# Changing a nanobody against a phage gp6-like head-tail connector protein

Target, a phage gp6-like head-tail connector protein from Sphingomonadaceae: MPEPITLAEAKAHCRVLDDSEDSLFPGWIAAAREVVENFTGHILAPREVTQTFDDFGRVELRAWPIAADAVFVVSYTDPAGVDHVVGDARLISGVRPARLRPAFGAAWPMPLYSPGAVSVTVTAGYATPADVPQSLKQAMLLLIGHYFANRDAVITGTISGELPLGVEALCRPYRMVWIA

Starting nanobody, numbered sequentially: QVQLQESGGGLVQAGGSLRLSCAASGHISSINVMGWFRQAPGKEREFVGAILRLGGFTSYADSVKDRFTISRDNAKNTVYLEMNNLKPEDTAVYYCAAGRPGDGPWYDSDNYDYWGQGTQVTVSS

All structures here are computed, and each effect comes from comparing modelled interfaces, not from measurement.

## N32Y + D103N

The N32Y + D103N mutant is predicted to bind more strongly than the starting design and becomes the incumbent. In CDR1, Asn32 only grazes the target, whereas Tyr32 rests against its Val73. In CDR3, Asn103 keeps the hydrogen bond to the target's Gly87 backbone and adds one to Asp88. The binder's Gly104 also gains a backbone pairing with target Val85. Neither change can be credited alone.

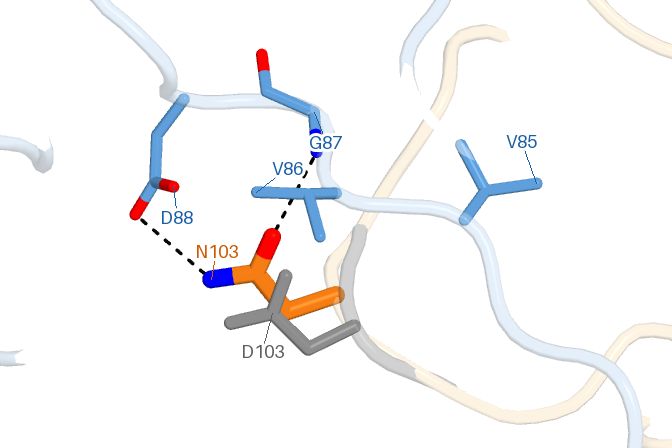
D103N beside target Val85 to Asp88, with the old side chain gray, the new one orange and target residues blue. These views use one predicted model apiece and draw its polar contacts as dashes; the text follows the consensus of the predictions, so the two can differ.

## G102F

The G102F form grips the target far more tightly in the model and is carried forward. Gly102 in CDR3 hardly reaches the target, but Phe102 lies against Val85 and pairs its backbone with Gly87. The binder's Tyr32 now also meets target Val85 and hydrogen-bonds to the Val74 and Val86 backbones. The new ring probably covers a hydrophobic patch while helping to seat both loops.

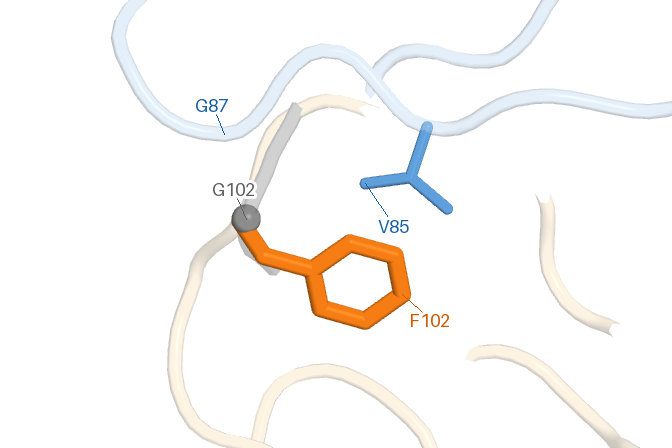
G102F with target Val85 and Gly87.

## Y32N + G104L

Y32N + G104L is worth a look, because it severely impairs predicted binding. The model cannot place this mutant with confidence, so its contacts are unknown. Removing the Tyr32 ring could be responsible, as could crowding the backbone pairing between Gly104 and target Val85.

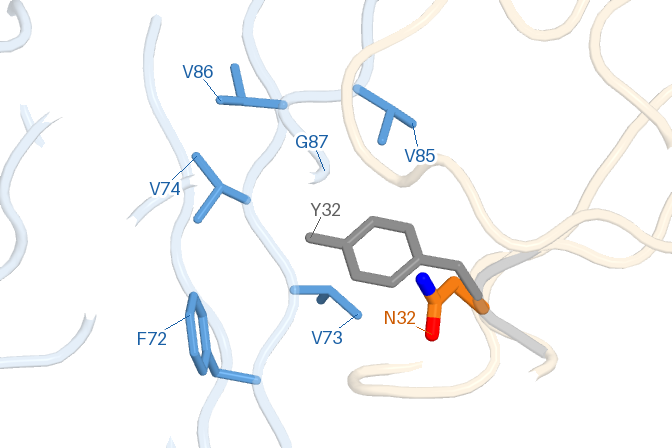
Y32N, laid onto the incumbent's pose, near target Phe72 to Val74 and Val85 to Gly87.

## F102L

For predicted binding, F102L is strongly detrimental. Leu102 only brushes target Val85 and Gly87, losing both the packing and the backbone hydrogen bond of Phe102. Hydrophobicity alone seems insufficient here, and the ring's reach or flat face probably matters.

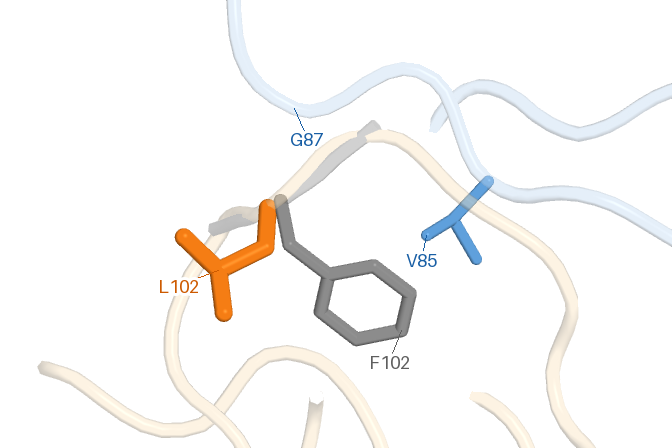
F102L with target Val85 and Gly87.

## N103L

The N103L mutant has weaker computed binding than the incumbent. Leu103 gives up the hydrogen bonds to target Gly87 and Asp88 and leans on Val86 instead, while the binder's Trp106 picks up target Ser75. These gains apparently do not replace a polar side chain at this target loop.

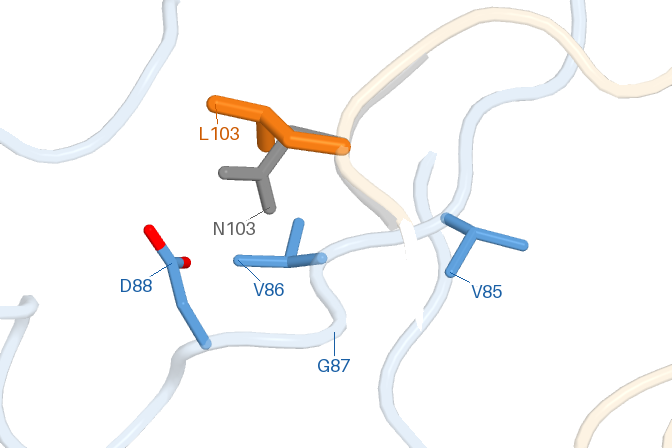
N103L beside target Val85 to Asp88.

## F102M + N103S

The F102M + N103S form is expected to hold the target far less tightly. Met102 scarcely meets target Val85 and Gly87, and Ser103 keeps the bond to Gly87 but misses Asp88. The binder's Tyr32 adds a contact with target Val86. The pattern at 102 resembles F102L, although either change may contribute.

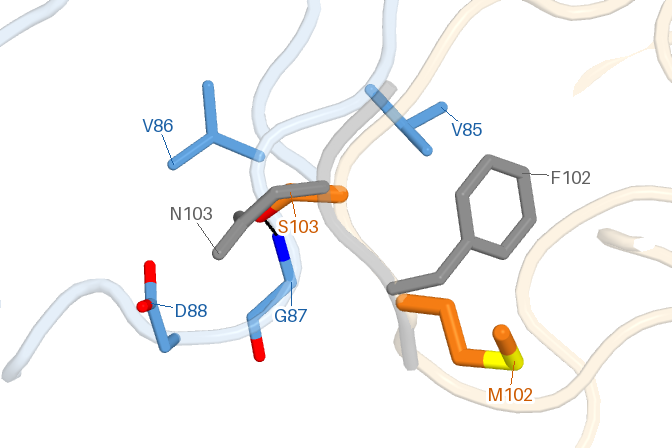
F102M + N103S beside target Val85 to Asp88.

## Y107L

Y107L leaves predicted binding about where it is, and the incumbent keeps Tyr107. Both side chains at this CDR3 position rest on target Val82, so the contact seems to need neither a ring nor a hydroxyl.

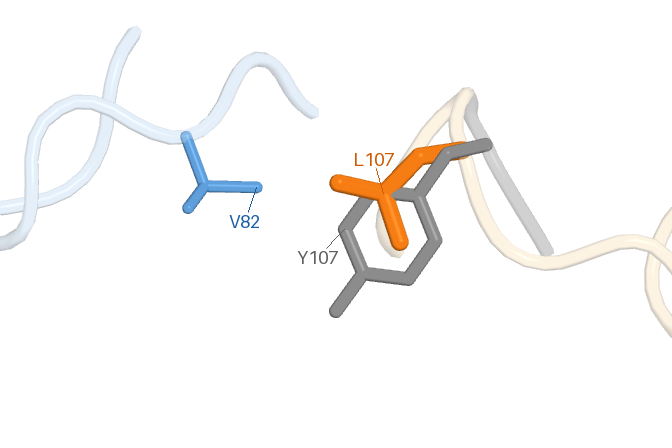
Y107L with target Val82.

## Y32D + G55E

In the model, Y32D + G55E is highly detrimental to binding, and no reliable pose emerges. Asp32 replaces a ring that sits among target valines with a charge. In CDR2, Glu55 puts an acid where the Gly55 backbone bonds to target Glu48. Both are plausible liabilities, but their effects cannot be separated.

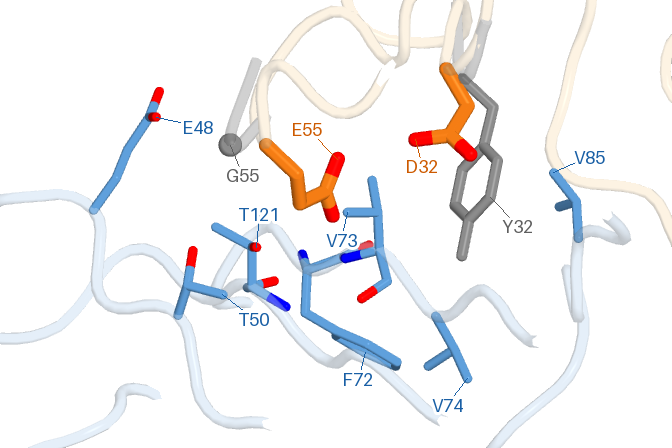
Y32D + G55E, laid onto the incumbent's pose, near target Glu48, Val73, Val85 and their neighbours.

## P105L

Binding of the P105L mutant is predicted to be far weaker than the incumbent's. Like Pro105, Leu105 contacts target His84, but the following CDR3 residues slip: Trp106 loses its backbone pairing with target Asp83, and Tyr107 leaves Val82. Proline's constrained backbone probably holds this stretch in shape.

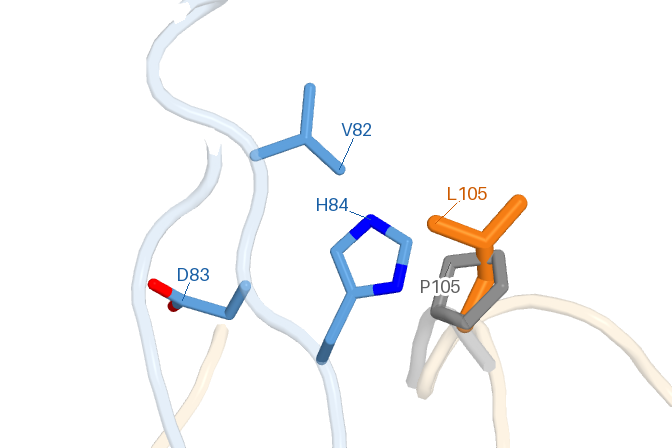
P105L with target Val82, Asp83 and His84.

## Y32F + L54F

The Y32F + L54F form has a much looser modelled grip. Without the hydroxyl, Phe32 makes no hydrogen bonds to the target's Val74 and Val86 backbones and packs only on Val73. In CDR2, Phe54 keeps target Glu48, Val71 and Thr121 but loses the leucine's contacts with Phe72, Val73 and Val122. The binder's Arg53 also leaves target Val71. Either change could account for the drop.

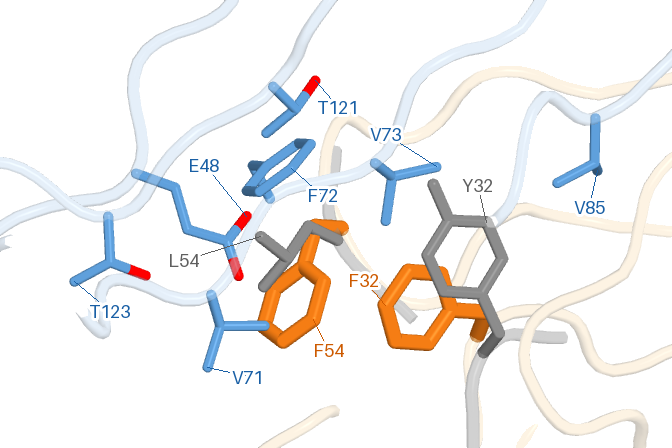
Y32F + L54F near target Glu48, Val71 to Val73, Val85, Thr121 and Thr123.

## G55F

G55F deserves attention, because alone it sharply impairs predicted binding. The mutant cannot be confidently positioned, so any explanation is tentative. The Gly55 backbone bonds to target Glu48, and this close approach may leave no room for a large side chain or may need a backbone shape that glycine favors.

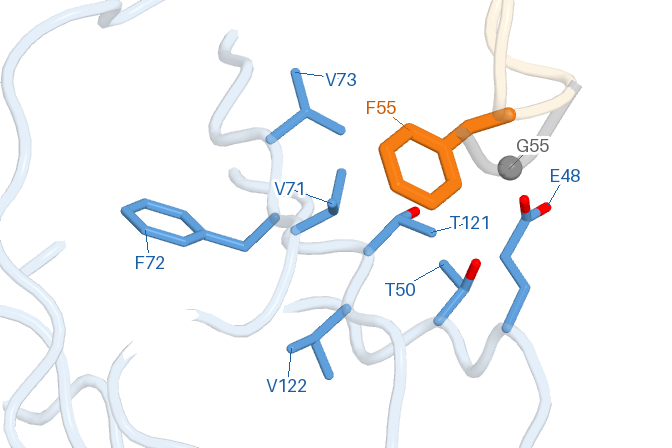
G55F near target Glu48, Thr50, Val71 to Val73, Thr121 and Val122.

## W106I

For predicted binding, W106I is beneficial, and this mutant becomes the incumbent. Ile106 keeps the backbone pairing with target Asp83 and the packing along Asp83, His84 and Val85, although tryptophan's hydrogen bond to the His84 backbone goes. Phe57 in CDR2 gains contact with target Asp83. A smaller, β-branched side chain may suit the strand-like pairing and let CDR2 settle closer.

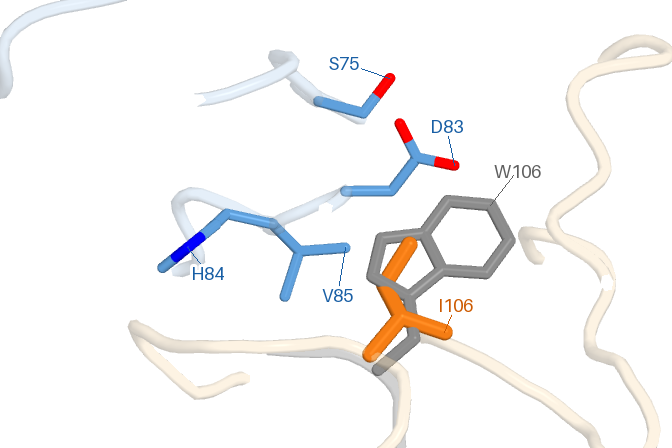
W106I with target Ser75, Asp83, His84 and Val85.

## N103D

The N103D mutant is on par with the incumbent in computed binding, so Asn103 stays. Asp103 hydrogen-bonds to the backbones of target Gly87 and Asp88 but brings like charges together at Asp88, while the binder's Leu52 gains target Val85. These effects may offset each other. The tie hints that N32Y drove the first gain, though the surrounding residues now differ.

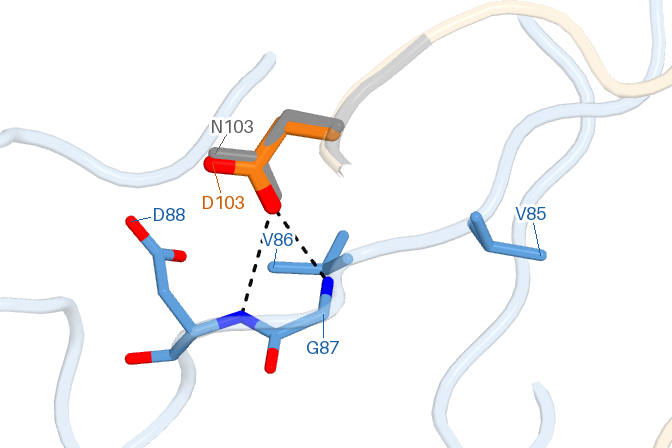
N103D beside target Val85 to Asp88.

## F57Y + P105I

The F57Y + P105I form is predicted to grip far less tightly. Tyr57 adds a hydrogen bond to target Asp83 but leaves Ser75, and Ile105 touches target Val82 as well as His84. These contacts do not explain so large a drop. Given P105L, losing the proline is a likely cause, but F57Y is not tested alone.

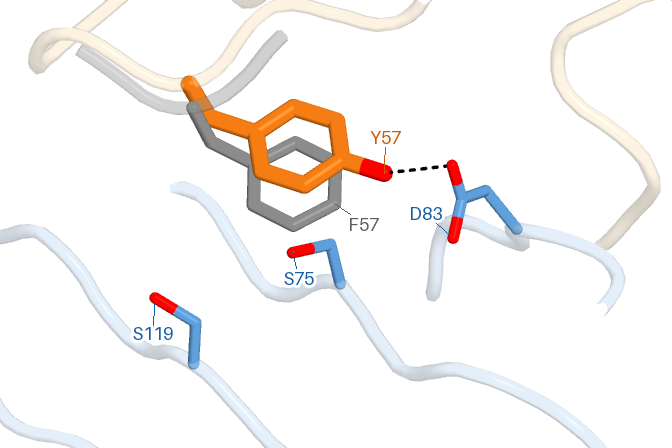
F57Y with target Ser75, Asp83 and Ser119.

## L54F

L54F is worth examining alone, because it impairs modelled binding even with Tyr32 intact. Phe54 again loses target Phe72, Val73 and Val122, and the binder's Gly55 loses its bond to target Glu48. Leucine's branched shape seems to nestle between these target strands better than a rigid ring.

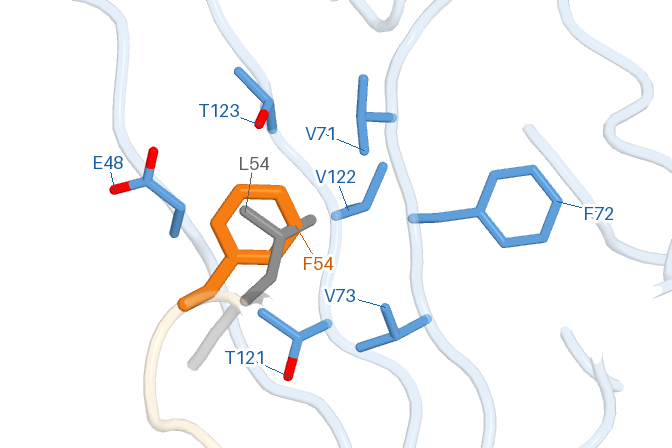
L54F with target Glu48, Val71 to Val73 and Thr121 to Thr123.

## Y32T + G104Q

For expected binding, Y32T + G104Q is very detrimental. Thr32 retains only target Val73, and Gln104 loses glycine's backbone pairing with target Val85, which passes to Asn103. The binder's Phe102 shifts from target Val85 to Asp88, while Pro101 and Phe57 leave target Gly87 and Ser75, respectively. CDR3 appears to slide out of register, though neither change is isolated.

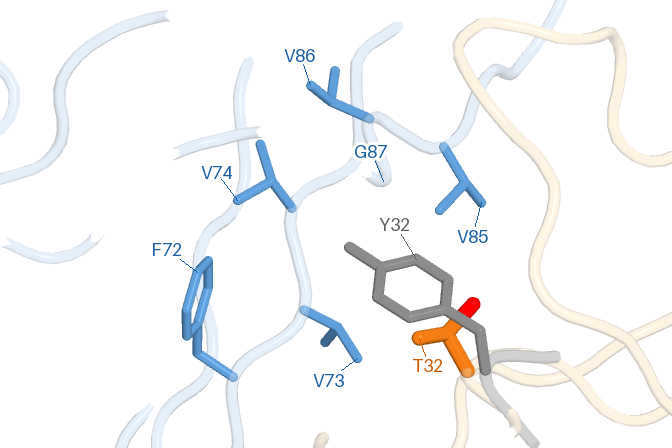
Y32T near target Phe72 to Val74 and Val85 to Gly87.

## R53V

Predicted binding of the R53V mutant roughly matches the incumbent's, and Arg53 is kept. Arginine at this CDR2 position lies against target Val71, whereas valine only skims Val73. The binder's Tyr32 gains target Val86. The arginine's contact appears dispensable.

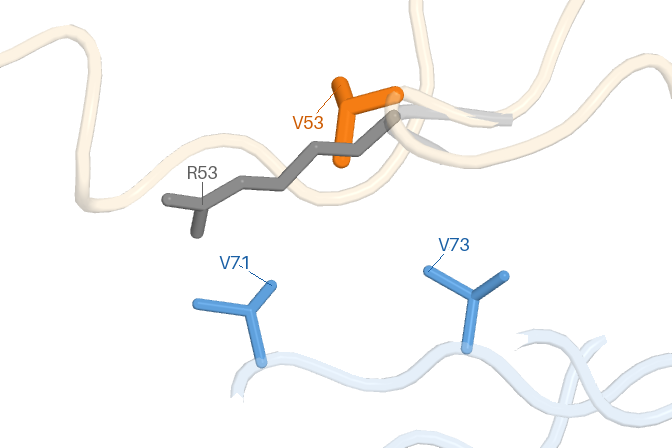
R53V with target Val71 and Val73.

## The final design

The best design overall carries N32Y + G102F + D103N + W106I. Its modelled interface is confident, and its predicted binding is far stronger than at the start.

Final sequence: QVQLQESGGGLVQAGGSLRLSCAASGHISSIYVMGWFRQAPGKEREFVGAILRLGGFTSYADSVKDRFTISRDNAKNTVYLEMNNLKPEDTAVYYCAAGRPFNGPIYDSDNYDYWGQGTQVTVSS

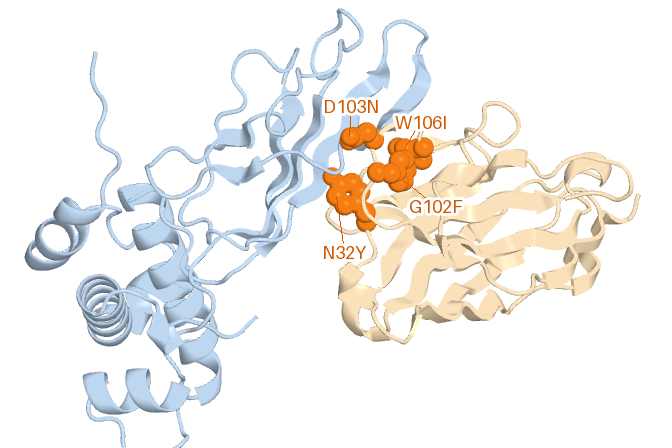
The whole final complex, target pale blue and binder pale orange, with side chains that differ from the start as orange spheres.

## What this target wants

The predictions favor a CDR3 that runs along the target from Val82 to Asp88, with backbone pairings from binder positions 102, 104 and 106 to target Gly87, Val85 and Asp83. They prefer phenylalanine at 102, a hydrogen-bonding asparagine or aspartate at 103, proline at 105, and isoleucine over tryptophan at 106.

In CDR1 they favor Tyr32, which combines packing on target Val73 and Val85 with hydrogen bonds to the target's backbone. Keeping it and Gly104 is the cautious choice, although every replacement of either comes paired with another change. In CDR2 they favor Leu54, set between the target's Val71 to Val73 stretch and Thr121, and Gly55 beside target Glu48. Binder positions 53 and 107 each tolerate the one aliphatic replacement tried.

The models argue against leucine at binder positions 102, 103 or 105, and against phenylalanine at 54 or 55. Added hydrophobic bulk appears to help only where it fits the surface and preserves the backbone hydrogen bonds.